The binder, a 92-residue helical miniprotein, covered a surface of its target that ran from the end of a helix, through an exposed loop, to neighboring strands and the amino terminus. The target was an AsnC-family transcriptional regulator from Rhodobacterales, possibly a single domain of that protein. All structures and changes in binding described here came from computation, and none was checked by experiment.

Target sequence: MRCVFVNIRCKPGTSYKVAEDIALREFHSELYSTSGPFDLLLKLYISDKDDVGKFINENLLQIPNIERTETTLTFKAF

Starting binder sequence: DDDDDDEDEGESGVARALRLLQKLRALRRRFQDLYDEGGSKRELRRILRRMKRNFRRFRRALKHVPKAKRKKLQEIAKNWMENLAMYEEIVQ

Here is the predicted structure of the unmutated complex.
């Protein structure tokens, strides 16, 4: 499995609802509210047989009130 | 490791399901942390067995949740089946 981080920008006033909807999906490892240009930081593990972009489109971007995301792939944990 | 689930006859099905979900989330974190640290497949399998046991308990608890509140917890259970399938692949 591969570890992926996703920064999530939500419509104003909706980040807690978006976080609740993400939590219901249980595909996350960790989920935080953050300062700066994004509202949430999501850590998740994706099966090696799944396409990361397809997984994000089909599972994350279907959640209402997400305006944009930025995905960071990881290669090694130290 | 003693993974007993001390049932409380007065506890609602919702409260029990939520408590078991918290156990599942903690075990998921332990599994992922150990995986990232290069933990052995034997250690990962041990955690996975605990997850599967607590997931069965979680599914049984759902039968005692009022229908009006059950839908979200059933979605969570479906998603947990996918989590467990991924973890099975890792420990093979």

Helices 1 and 3 of the binder formed the interface. Each step mutated the parent sequence, the best design up to that point, and was compared with it. Target residues are marked as such, and all others belong to the binder.

The first step combined Q32->E and K52->R. Q32, in helix 1, had hydrogen-bonded to target S29 and packed against target S29 and Y45, whereas K52, in helix 2, had no stable contact. The modelled interface improved, and both mutations were kept. E32 retained the hydrogen bond and the packing on target Y45, while R52 stayed off the interface. The contacts did not explain the gain or assign it to either mutation.

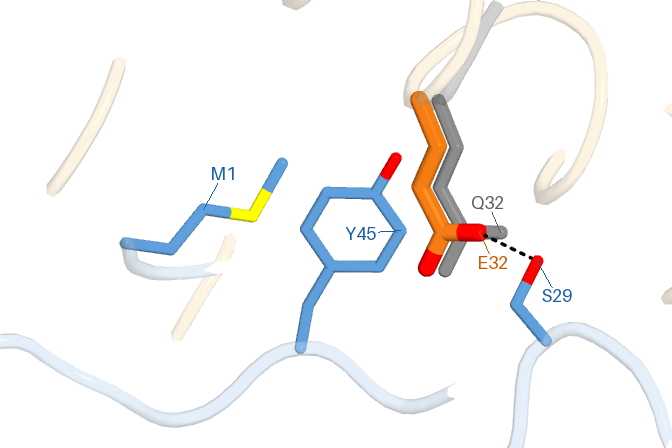
Q32->E beside target M1, S29 and Y45, with the old side chain gray, the new one orange and target residues blue. Dashes in these pictures mark polar contacts in a single prediction; the text follows the consensus of the predictions, so the two can differ.

I76->L and I90->L altered helix 3, where I76 had rested on target L24 and E26, and I90 on target M1. The variant scored far below the parent sequence and had no reliable binding mode. Leucine matches isoleucine in size but branches farther from the backbone, so shape may have mattered at one or both sites.

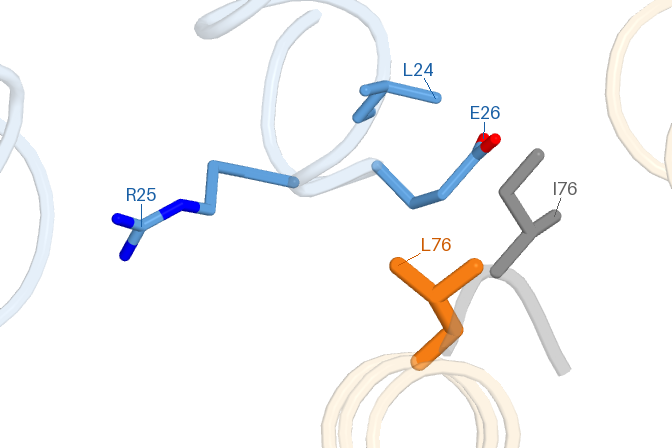
I76->L near target L24, R25 and E26.

Next, L21->K replaced a helix 1 residue that grazed target E26, and I90->M changed the contact with target M1. The pair was predicted to impair binding severely. The complex could not be modelled with confidence, so there was no evidence that the lysine paired with the nearby glutamate.

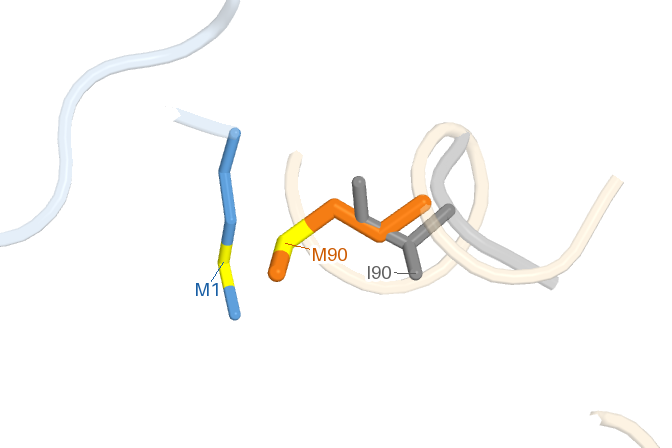
I90->M beside target M1, with the variant superposed on the parent pose.

I76->V shortened the side chain on target L24 and E26, while E89->G removed a helix 3 salt bridge and packing contact with target K49. The combination was predicted to be harmless but no better, and was not adopted. V76 preserved the isoleucine's contacts, plausibly because it shares its β-branched shape. G89 made none, and M86 lost target Y45, which suggested that neither the salt bridge nor this packing was essential.

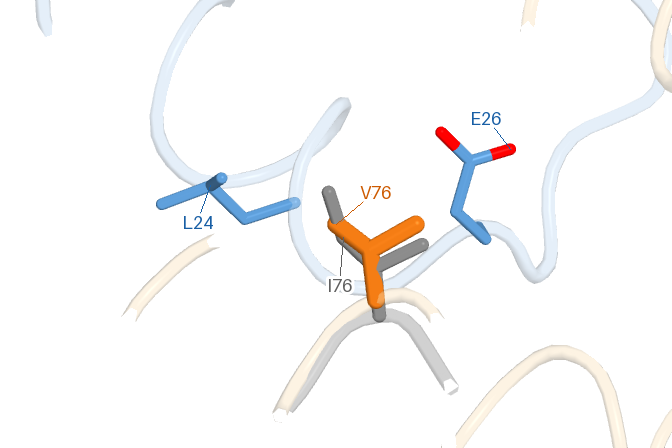
I76->V against target L24 and E26.

L21->I, at the edge of target E26, was paired with N79->Y in helix 3. N79 had hydrogen-bonded to the backbone of target L24 and R25 and packed on the latter. The modelled interface deteriorated sharply. I21 remained peripheral, while Y79 hydrogen-bonded to target R25 and lay against target R25 and E26, without the original backbone bonds. D36 gained a salt bridge to target K43 but left target A77, F31 left target M1, and D33 approached the like-charged target E30. The bulky ring may have displaced the binder.

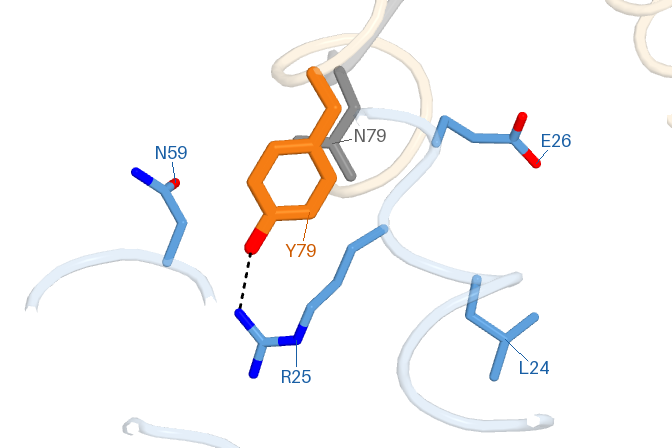
N79->Y among target L24, R25, E26 and N59.

In helix 3, K72->I changed a residue lying on target L24, and M86->N one that spanned target M1, Y45, I46 and S47. This design scored far below the parent sequence, with no dependable placement on the target. A short, polar asparagine would probably cover less of that patch than methionine, although K72->I could also have contributed.

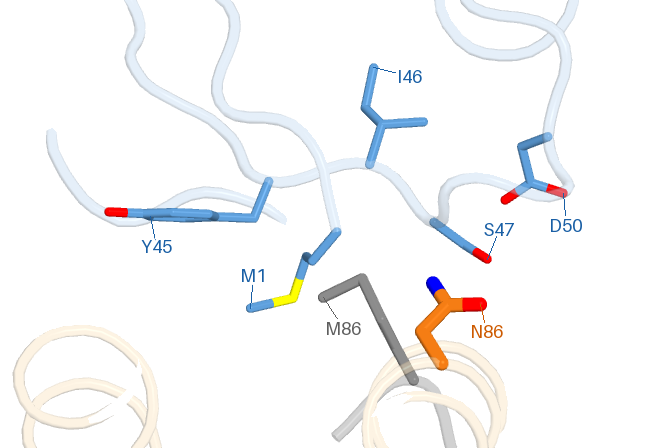
M86->N near target M1, Y45, I46, S47 and D50.

R25->Y and E32->L followed in helix 1. Binder R25 had formed a salt bridge with target E26, and E32 had hydrogen-bonded to target S29 and packed on target Y45. The mutations were predicted to be very harmful, and the binder's position became uncertain. Tyrosine cannot form a salt bridge, nor leucine a side-chain hydrogen bond, so either loss could have been responsible.

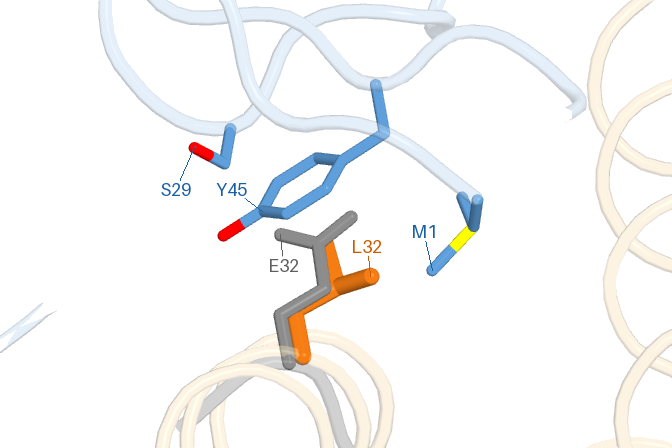
E32->L beside target M1, S29 and Y45.

Y35->F removed the hydroxyl from a helix 1 residue that packed on target M1 and hydrogen-bonded to its backbone. Predicted binding was essentially unchanged, and the parent sequence was retained. F35 still packed on the methionine, implying that the ring mattered more than the hydrogen bond.

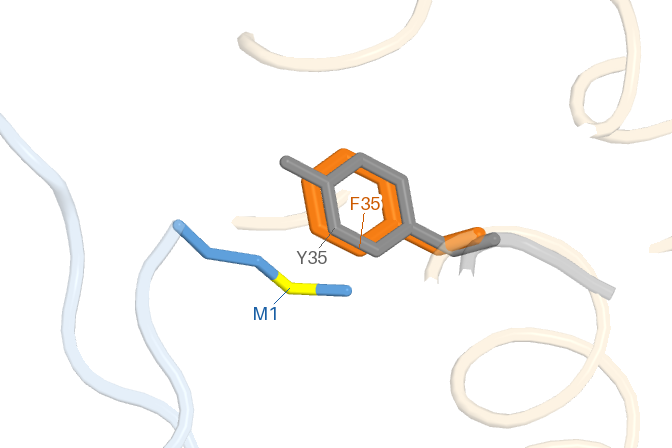
Y35->F against target M1.

I90->V trimmed another side chain in contact with target M1. The variant scored above the parent sequence and replaced it. V90 kept that contact and added none. A compact, β-branched residue may have fitted more easily there, consistent with the poor showing of the pairs containing leucine or methionine.

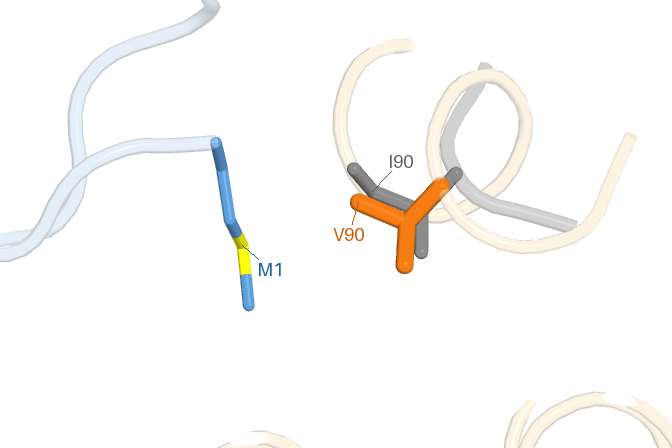
I90->V against target M1.

D36->H was then combined with V90->M, again at target M1. D36, in helix 1, had formed a salt bridge with target K43, hydrogen-bonded to target Y45 and packed on target Y45 and A77. The modelled interface deteriorated. H36 kept only the packing on target Y45, and M90 still met target M1. D33 took over the polar contacts and R29 reached target S29, but E32 lost its hydrogen bond, F31 its packing and Y35 its backbone bond. Helix 1 appeared to have shifted, with either mutation a possible cause.

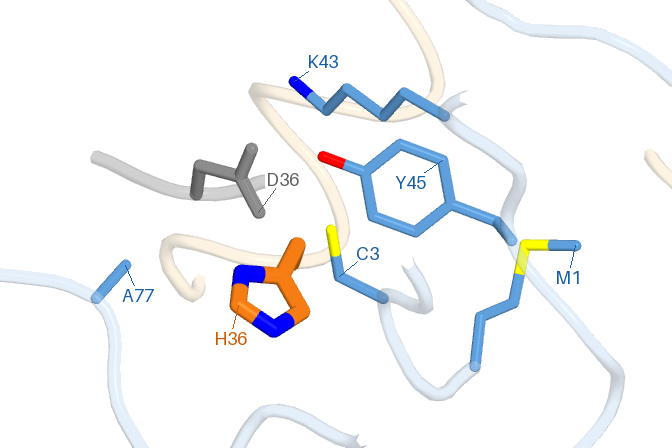
D36->H among target M1, C3, K43, Y45 and A77.

N83->K and Y87->L, both in helix 3, replaced a hydrogen-bonding partner of the target E26 backbone and a ring lying on target M1. Together they were predicted to impair binding. K83 kept the backbone bond and added packing on target E26, but L87 scarcely reached target M1, and M86 lost target M1, Y45 and I46. Looser hydrophobic packing was a likely reason.

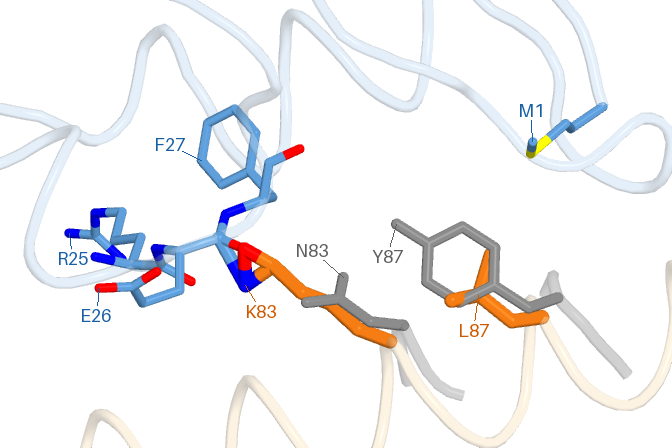
N83->K and Y87->L near target M1, R25, E26 and F27.

N83->L changed the same partner of target E26, while E89->D shortened a residue that hydrogen-bonded to target S47 and both packed and formed a salt bridge with target K49. The result scored below the parent sequence. D89 held only the salt bridge, and L83 made marginal contact. R28 gained contacts with target F27 and H28 but lost its salt bridge to target E26. Because E89 had proved dispensable in an earlier pair, weaker anchoring around target E26 seemed the likelier cause.

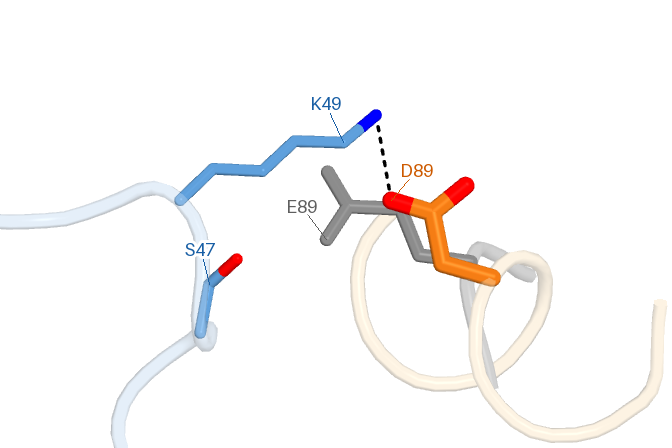
E89->D beside target S47 and K49.

N79->V was tested alone, at a residue that packed on target R25 and hydrogen-bonded to its backbone. It was predicted to be harmful. V79 lay against target E26 and F27 instead, and L21 gained packing on target E26. These contacts apparently did not compensate for the amide's bond to the backbone.

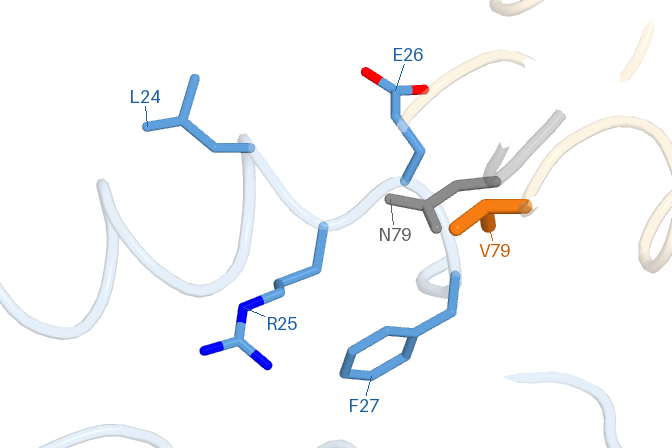
N79->V near target L24, R25, E26 and F27.

L21->Y enlarged the residue that grazed target E26, and Y35->F again altered the one that packed on and hydrogen-bonded to target M1. The pair was predicted to improve binding and became the parent sequence. Y21 both packed on target E26 and hydrogen-bonded to it, while F35 kept only its packing. Binder R25 gained packing on target H28 and hydrogen bonds to its side chain and backbone. Since Y35->F alone had been neutral in an earlier background, the gain probably came from Y21, with its longer reach and hydroxyl.

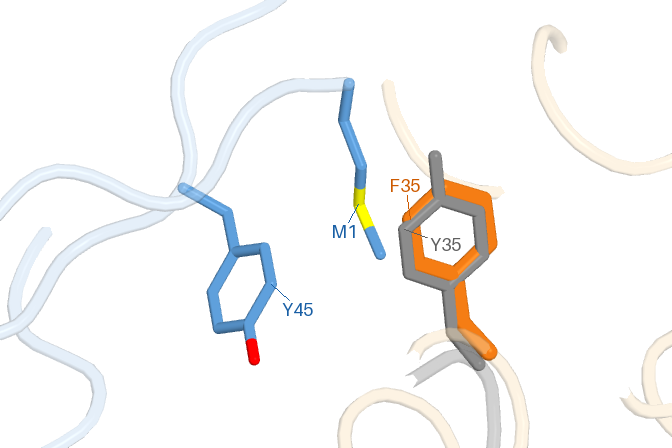
Y35->F beside target M1 and Y45.

D33->N changed a helix 1 residue without a lasting target contact, and N79->Q lengthened the one that hydrogen-bonded to the target L24 backbone and packed on target R25. The modelled interface deteriorated markedly. N33 made no stable contact, and Q79 moved onto target E26 and F27 without the backbone bond. Although D36 paired with target K43, binder R25 lost its salt bridge to target E26 and its hydrogen bonds to target H28. An amide alone seemed insufficient at position 79, where length probably also mattered.

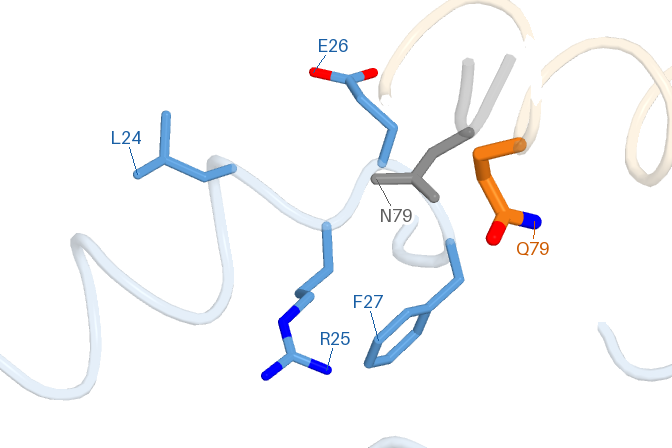
N79->Q near target L24, R25, E26 and F27.

I76->M was combined with N79->Q, altering both the packing on target L24 and E26 and the adjacent contacts with target L24 and R25. The variant scored far below the parent sequence and yielded no trustworthy complex. Longer, more flexible side chains may have fitted poorly against this end of the target helix.

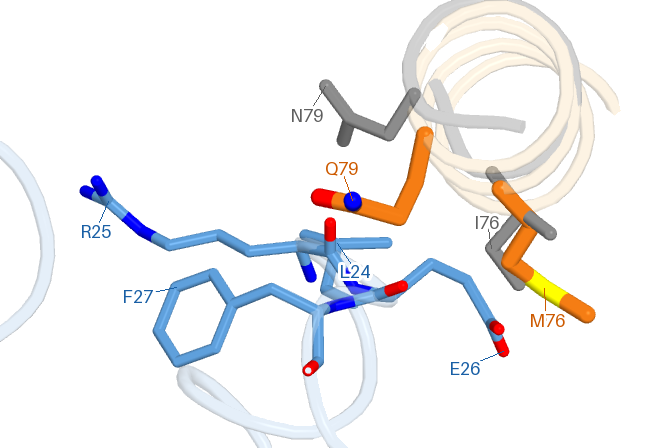
N79->Q and I76->M near target L24, R25, E26 and F27, with the variant superposed on the parent pose.

E32->M replaced the partner of target S29 and Y45, and I76->E the residue on target L24 and E26. These mutations were predicted to impair binding greatly, and no binding mode could be assigned with confidence. Methionine would be a poor partner for the serine hydroxyl, while glutamate would bring a negative charge beside target E26.

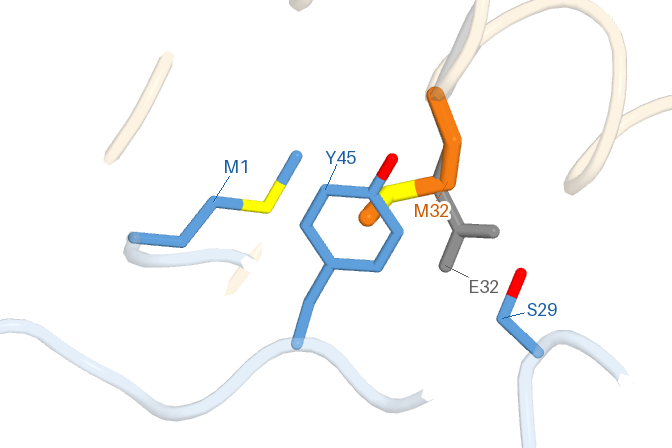
E32->M beside target M1, S29 and Y45, with the variant superposed on the parent pose.

D36->Y and I76->R introduced larger side chains. D36 had hydrogen-bonded to target Y45 and packed on target Y45 and A77, and I76 had lain on target L24 and E26. The pair was predicted to be strongly harmful. Y36 left target Y45, packing on target C3 and A77 and hydrogen-bonding to target T74. R76 packed on target A23, L24 and E26 without forming a salt bridge. N79 and N83 gained contacts around the loop, but W80 lost its hydrogen bond to target E26. The added bulk may have disturbed the existing fit.

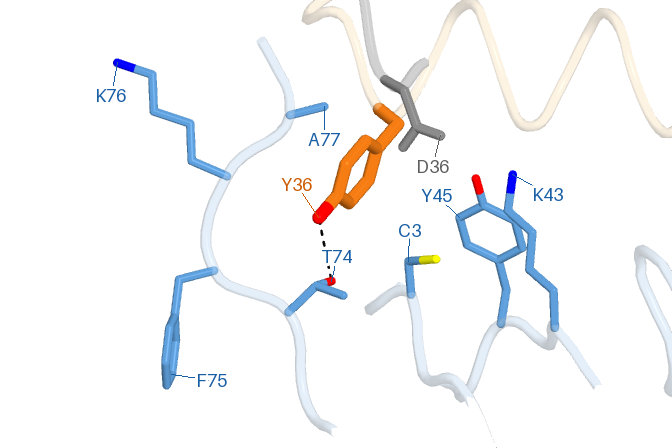
D36->Y among target C3, K43, Y45, T74, F75, K76 and A77.

The best design overall carried L21->Y, Q32->E, Y35->F, K52->R and I90->V. Its interface was modelled with confidence and scored far above that of the starting binder.

Final binder sequence: DDDDDDEDEGESGVARALRLYQKLRALRRRFEDLFDEGGSKRELRRILRRMRRNFRRFRRALKHVPKAKRKKLQEIAKNWMENLAMYEEVVQ

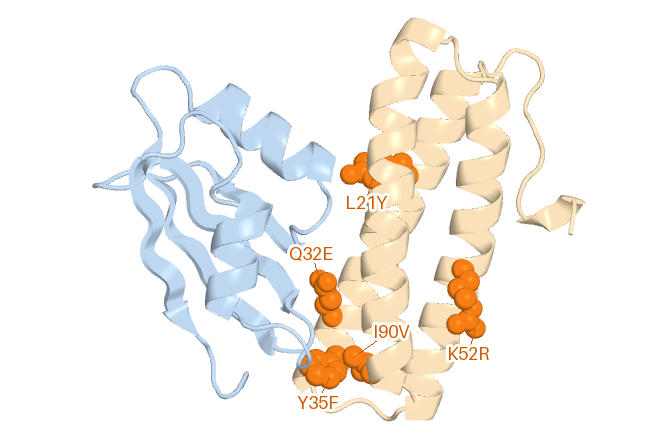
The final complex, with the target pale blue, the binder pale orange and side chains that differ from the start shown as orange spheres.

The predictions favored a binder that surrounded target E26 with complementary groups: salt bridges from R25 and R28, hydrogen bonds and packing from Y21 and W80, and a backbone hydrogen bond from N83. Beside this site, they favored a short asparagine at position 79 for the backbone at the end of the target helix, and β-branched isoleucine or valine at position 76 against target L24, which K72 also covered.

Around target M1, the predictions favored a hydrophobic cluster of F31, an aromatic ring at position 35, M86, Y87 and a small valine at position 90. The acidic E32 and D36 suited the hydroxyls of target S29 and Y45, whereas the hydroxyl at position 35 and the salt bridge from E89 appeared optional.

The clearest change to avoid was giving up the backbone hydrogen bond of N79 for packing. Evidence from paired mutations, which was less certain, also argued against long or charged residues at position 76, nonpolar ones at 32, rings at 36, a short polar residue at 86, and leucine or methionine at 90.